User: How can a binder cover a largely helical surface where greasy side chains lie beside serines and charged groups, which are costly to strip of water? The target is the phospholipid transport system transporter-binding protein from Nitrosomonadaceae.

Target sequence: MTEDAAKLVLREGGELSVEGSITINNVVAMVGQGIALFDCDDMVIDLTRVTEVDSSAVSMLLEWQREAGRRNCPVRFANIPLNLRSLVQLYGLSELMHVV

Starting minibinder: SPALNARLDKFMARGKKYLNKKQLQLSRDPLAKHFDAYDKNARKLKAAIDDGDDDDAAKFRNNVDTLGRLIDVAFDAFGAVVDKRAREQRAAN

Here is the predicted structure of the unmutated complex.
Amino acid sequence: MTEDAAKLVLREGGELSVEGSITINNVVAMVGQGIALFDCDDMVIDLTRVTEVDSSAVSMLLEWQREAGRRNCPVRFANIPLNLRSLVQLYGLSELMHVV
Amino acid sequence: SPALNARLDKFMARGKKYLNKKQLQLSRDPLAKHFDAYDKNARKLKAAIDDGDDDDAAKFRNNVDTLGRLIDVAFDAFGAVVDKRAREQRAAN
């Protein structure tokens, strides 16, 4: 059975964990789910357990940063996996990412 | 959608001035997936409205709106990359 579900897990201490694949097929739901969990404290979004990605994963990170900025509730990304970091670097967007 | 295609054309024209060919191609390919998903959901939205299916119309409207935001933020990010490269070229003089 193919794991196609991605999920967001809010950990003790306010860290948000993203788990599973992030592709065009699920990114719309994940964008909204993440925003609903934004807290106006500093939020770290842990990407250790992200597996498969496509370009929509990059756009989701960018939208999360933009919406967090609009709410004055900054987010930072931790542990961006190699496959996602490679996409960010190929697109020339590394300096736009707010990382831990 | 003709509006999204026009915006893509404007981005490509400006990008050719400041991005190398590989960067420009990589920018276009990722956006194509977003455009395809946007168009698919826009057609489903129209069908749901025509059928009077309010629940489906709300669902597909949300999907169209969200995809539009993802496309918009990607255009802004790539525009910022182009602007940075233009500034770097000026500073090298």

Reply: In general, it has to fit the nonpolar patches while leaving polar groups a partner or access to water. Every structure here is computed, and every binding outcome is inferred from those models rather than measured. Each design is compared with the baseline, the best one so far.

User: What does Lys22Glu + Ala37Leu + Arg69Trp do to the starting binder?

Reply: Lys22 grazes target Leu90, Ala37 rests on target Ile24, and Arg69 has a salt bridge to target Glu63 and a backbone hydrogen bond to target Arg66. Predicted binding is sharply reduced, and no reliable complex emerges. Losing the salt bridge may matter, but the three effects cannot be separated.

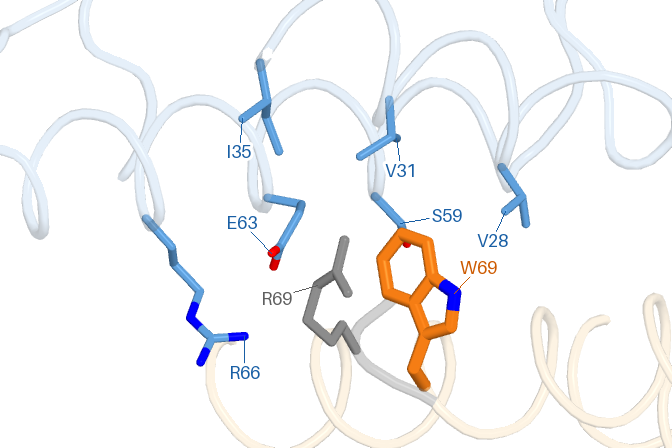
Arg69Trp, with the old side chain gray, the new one orange, and target residues including Glu63 and Arg66 blue. These views use one predicted model apiece and draw its polar contacts as dashes; the text counts only contacts that most of the models share.

User: And Asp72Ser?

Reply: Asp72 forms a salt bridge with target Arg66. Predicted binding is essentially unchanged, so the baseline stays. Serine finds no steady partner, and binder Arg69 and Asp76 also lose their bonds to Arg66. These links seem dispensable here, perhaps because water competes for them.

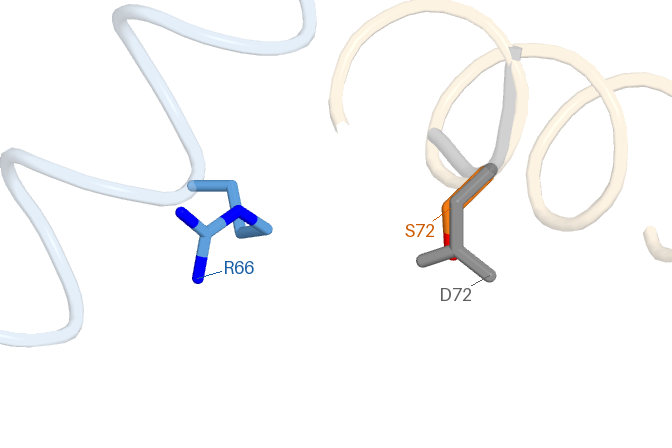
Asp72Ser beside target Arg66.

User: What about Leu70Val?

Reply: Leu70, on binder helix 3, nestles among target Val27, Val31, Ser59 and Glu63. The calculation strongly disfavors valine and cannot place the binder with confidence. Valine is shorter and branches close to the backbone, so it probably underfills this space.

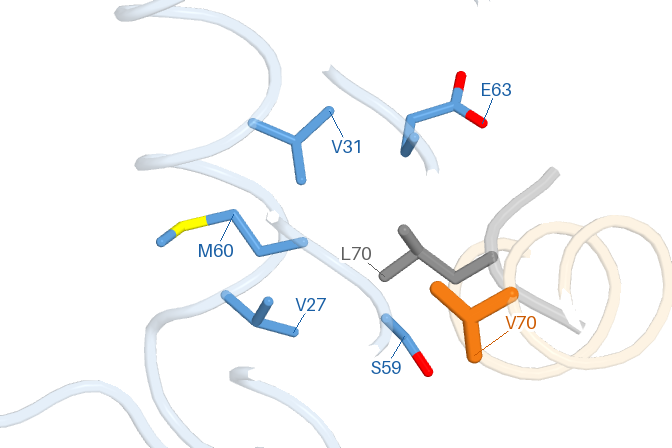
Leu70Val among target Val27, Val31, Ser59 and Glu63.

User: How does Leu70Asn compare?

Reply: It replaces the same leucine against the two target valines. Predicted binding is again greatly reduced, with no dependable pose. Asparagine resembles leucine in outline, but burying its amide against hydrocarbon likely costs hydrogen bonds to water.

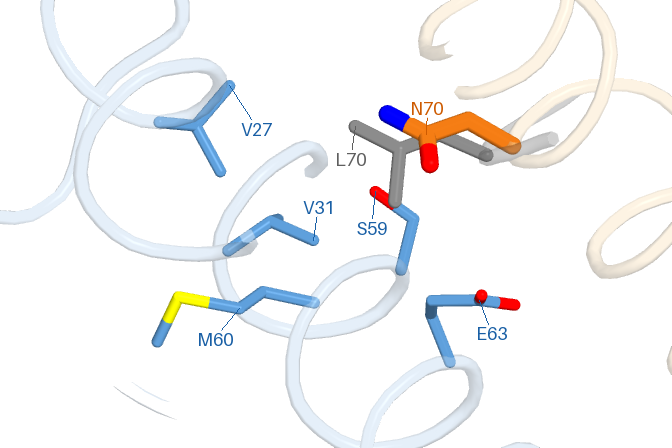
Leu70Asn overlaid on the baseline pose, near target Val27, Val31 and Glu63.

User: What happens with Arg69Tyr alone?

Reply: Arg69 lies against target Glu63 and pairs with its charge. Tyrosine is predicted to diminish binding severely, and the docking becomes uncertain. A neutral ring presumably cannot stand in for a flexible, positive side chain beside that carboxylate.

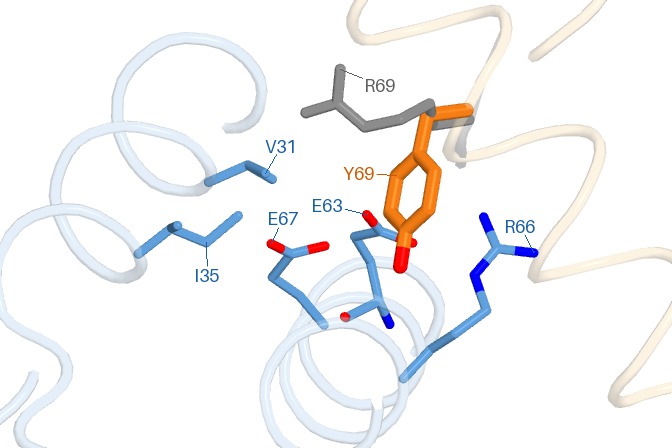
Arg69Tyr overlaid on the baseline pose, near target Glu63, Arg66 and Glu67.

User: And Leu70His?

Reply: Leu70 spans the patch from target Val27 and Val31 to Ser59 and Glu63. Histidine is heavily disfavored by the calculation, leaving no trustworthy contacts to examine. Together with valine and asparagine, this polar ring suggests that the site needs both leucine's shape and its hydrophobicity.

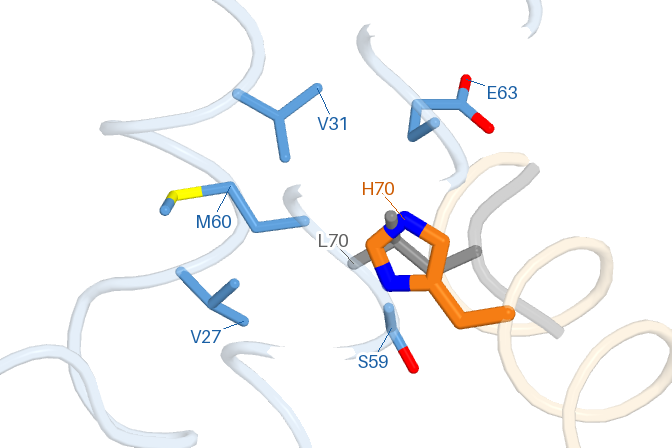
Leu70His among target Val27, Val31, Ser59 and Glu63.

User: What does Val73Met do?

Reply: Val73 sits against target Leu62, Glu63 and Arg66. Predicted binding is steeply reduced, and the binder has no convincing placement. Methionine is also nonpolar, so its extra length or flexibility may be the difficulty where the helices meet.

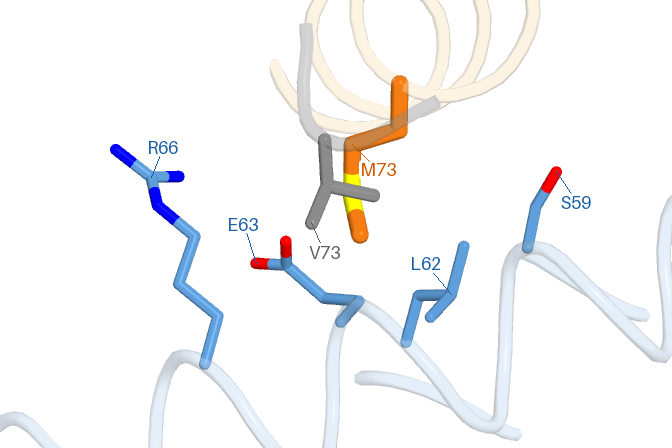
Val73Met facing target Leu62, Glu63 and Arg66.

User: How about His34Ser, on binder helix 2?

Reply: His34 touches target Ile24, Ser55, Ser56 and Ser59, and hydrogen-bonds to Ser59. The replacement is predicted to diminish binding. Serine only brushes Ile24, and binder Leu70 loses contact with target Val27. Serine can form hydrogen bonds too, but it probably lacks the ring's reach and packing surface.

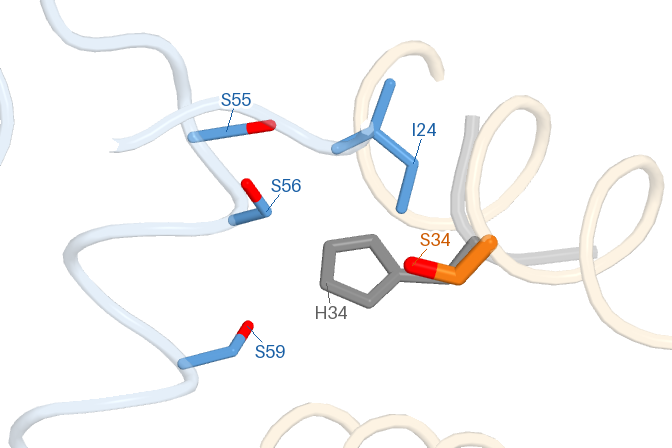
His34Ser near target Ile24, Ser55, Ser56 and Ser59.

User: And Ala77Leu?

Reply: Ala77 rests on target Leu62. The calculation strongly disfavors this design. Leucine keeps that contact and adds target Tyr91 and Leu93, but binder Pro30 loses Tyr91, and binder His34 stops packing against target Ser55 and Ser59. Added bulk on helix 3 may unsettle helix 2, so a local gain in contact can mislead.

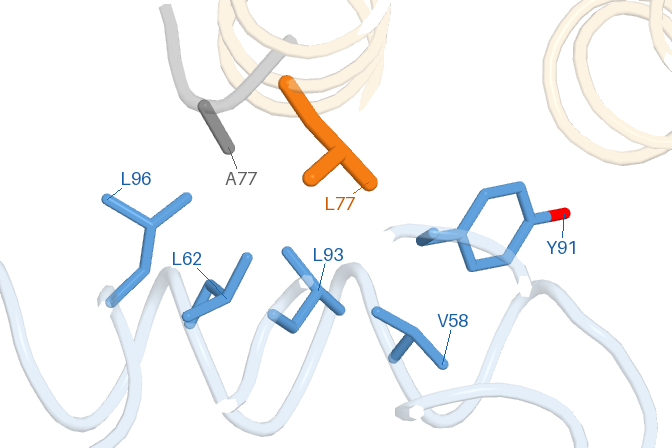
Ala77Leu beside target Leu62, Tyr91 and Leu93.

User: What comes of Arg69Asn + Asp72Tyr + Val73Gln?

Reply: Arg69 and Asp72 pair with target Glu63 and Arg66 respectively, while Val73 touches both of those and target Leu62. Predicted binding is greatly reduced, with no well-defined complex. The single replacements make positions 69 and 73 the likelier causes, although they involve different side chains.

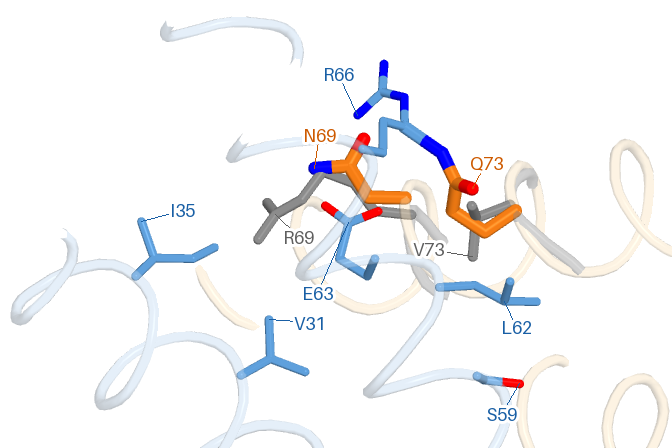
Val73Gln and Arg69Asn near target Leu62, Glu63 and Arg66.

User: What about Pro30Ile?

Reply: Pro30, in helix 2, contacts target Ser55 and Tyr91. Predicted binding is improved, and this design becomes the baseline. Isoleucine keeps the same partners while binder His34 loses Ser55, so contacts do not explain the gain. The backbone might: proline lacks the amide hydrogen used in helical hydrogen bonding, and replacing it could steady the helix.

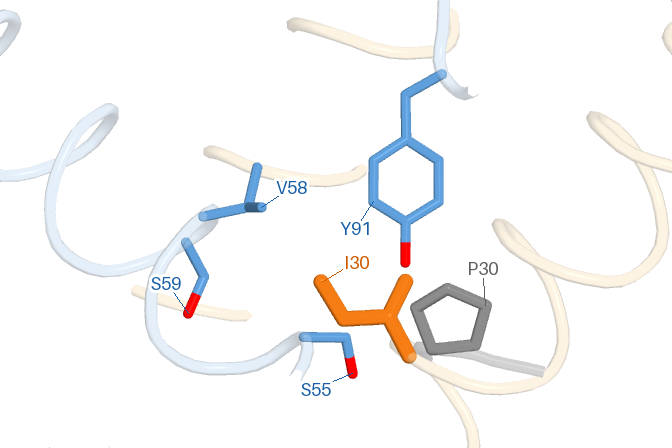
Pro30Ile beside target Ser55 and Tyr91.

User: With Ile30 in place, what does Arg69Gln + Ala77Trp + Val81Asp do?

Reply: Arg69 pairs with target Glu63, Ala77 meets target Leu62, and Val81 skims target Tyr91, Gly92 and Leu93. The combination is predicted to diminish binding drastically. Glutamine hardly reaches Glu63, tryptophan spreads over target Leu62, Leu93 and Leu96, and aspartate just grazes Tyr91. Binder Asp72 also loses its salt bridge. Lost charge pairing, crowding and a carboxylate near nonpolar groups could each contribute.

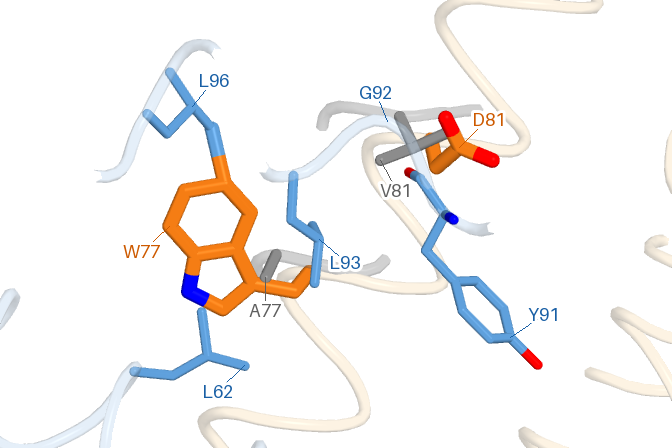
Ala77Trp and Val81Asp near target Leu62, Tyr91, Leu93 and Leu96.

User: And Val81Ala by itself?

Reply: Val81 has only glancing contact with target Tyr91, Gly92 and Leu93. Alanine is disfavored by the calculation. It retains just a light touch on Tyr91, and binder Ala77 loses target Leu62, although binder Gln23 gains target Leu90. Valine may help seat this end of helix 3.

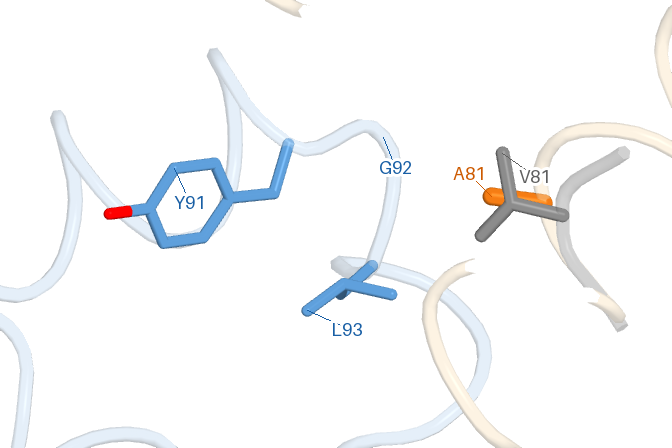
Val81Ala beside target Tyr91, Gly92 and Leu93.

User: How does Ala74Leu fare?

Reply: Ala74, in helix 3, has no consistent contact with the target. Leucine is predicted to boost binding and joins Ile30 in the baseline. It reaches target Ser59, plausibly filling unused space. Helix 2 contacts shift too: binder Gln23 now hydrogen-bonds to the backbone of target Tyr91, binder Leu26 trades target Leu90 for Leu87, and Ile30 leaves Tyr91. Some of the benefit may therefore be indirect.

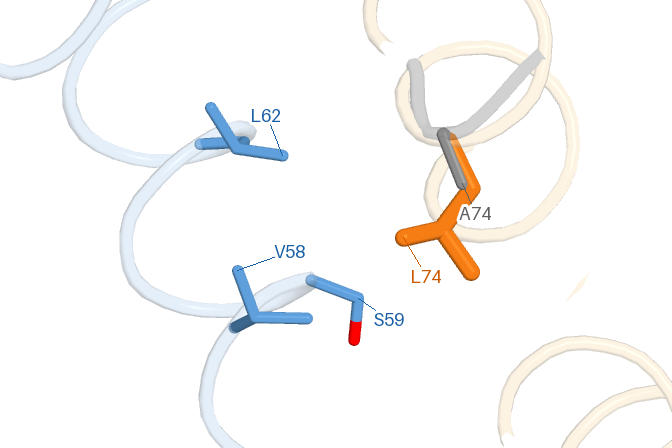
Ala74Leu facing target Val58, Ser59 and Leu62.

User: What about Asn20Pro + Ile30Ala + Arg85Ala?

Reply: Ile30 now lies against target Ser55, Val58 and Leu87, while Asn20 in a loop and Arg85 in helix 3 have no lasting target partners. The calculation favors this design, and all three replacements carry forward. Ala30 touches target Tyr91, whereas Pro20 and Ala85 make no steady contact. Binder Leu26, Lys33 and His34 regain target Leu90, Ile24 and Ser55 respectively, though some other contacts lapse. A small, helix-friendly alanine may seat helix 2 better, and proline may stiffen the loop, but no single replacement can be credited.

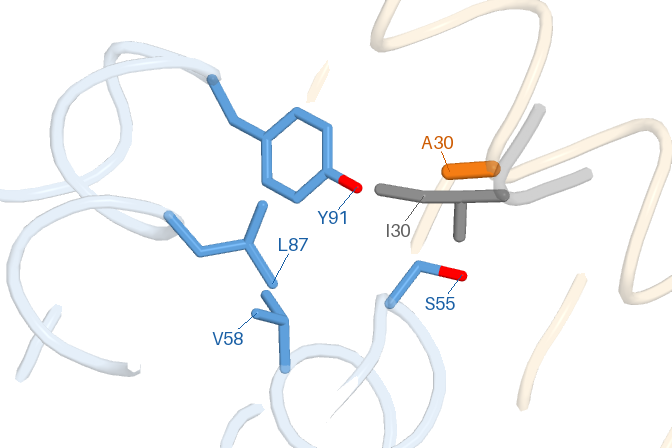
Ile30Ala near target Ser55, Val58, Leu87 and Tyr91.

User: On that baseline, what does Ala37Phe do?

Reply: Ala37 touches Ile24 in a target loop. Predicted binding is about the same, and alanine stays. Phenylalanine contacts both Ile24 and target Asn25, so there appears to be room for a ring but little to gain from it.

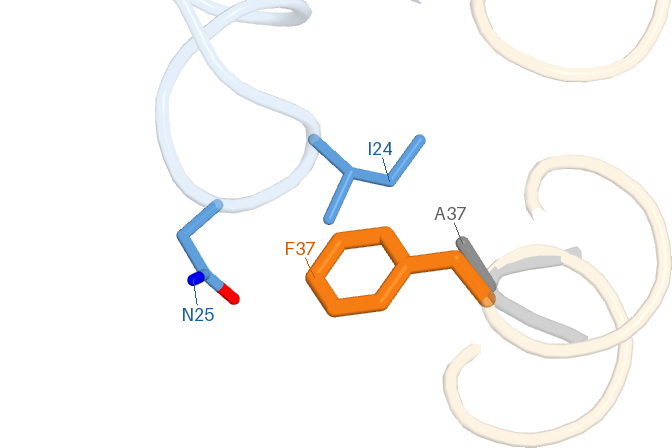
Ala37Phe beside target Ile24 and Asn25.

User: And Lys33Leu?

Reply: Lys33 leans on target Ile24 and forms a salt bridge with target Asp54. The calculation shows no clear preference, so lysine remains. Leucine touches both residues without pairing charges. Its packing may compensate, or the salt bridge may contribute little.

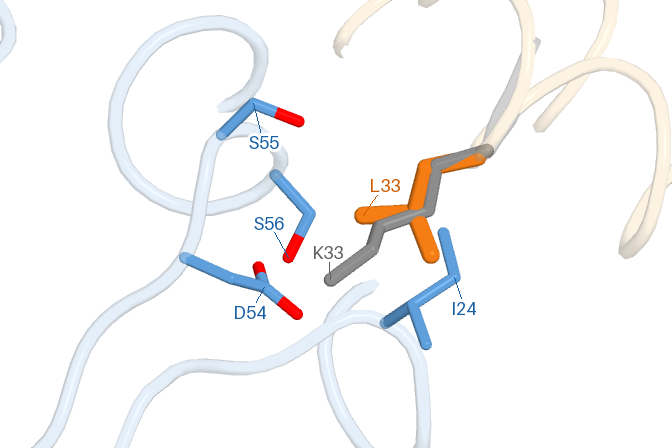
Lys33Leu near target Ile24 and Asp54.

User: What happens with Leu67Tyr?

Reply: Leu67 lies against target Val28. Predicted binding is effectively unchanged, and the baseline holds. Tyrosine keeps Val28, reaches target Ile24 and hydrogen-bonds to its backbone. That bond may merely repay the ones both groups give up with water.

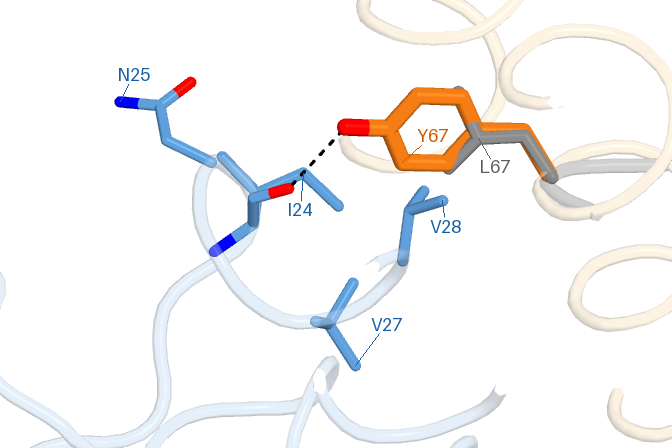
Leu67Tyr beside target Ile24 and Val28.

User: Which design ranks highest overall?

Reply: It is the one carrying Asn20Pro + Pro30Ala + Ala74Leu + Arg85Ala relative to the start. Its predicted binding is greatly improved over the starting design, and its interface is modelled with confidence.

Its sequence: SPALNARLDKFMARGKKYLPKKQLQLSRDALAKHFDAYDKNARKLKAAIDDGDDDDAAKFRNNVDTLGRLIDVLFDAFGAVVDKAAREQRAAN

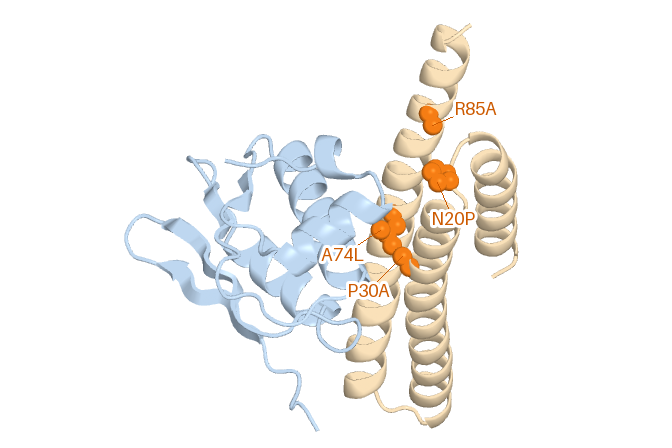
The whole final complex, with the target pale blue, the binder pale orange, and side chains that differ from the start as orange spheres.

User: So what does this target want from a binder?

Reply: The predictions favor closely fitted nonpolar side chains along binder helix 3: Leu70 against target Val27 and Val31, compact Val73 and small Ala77 against target Leu62, Leu74 reaching target Ser59, and Val81 near target Tyr91. They also favor two polar anchors, Arg69 paired with target Glu63 and His34 hydrogen-bonded to target Ser59. In helix 2, they prefer a replacement for proline at position 30, and the top design gathers Gln23, Leu26 and Ala30, along with Phe78 from helix 3, around target Tyr91.

Binder positions 33, 37, 67 and 72 each tolerate the replacement tried alone there, without predicted gain. The calculations argue against a shorter or polar residue at 70, loss of the positive charge at 69, smaller side chains at 34 or 81, and longer ones at 73 or 77.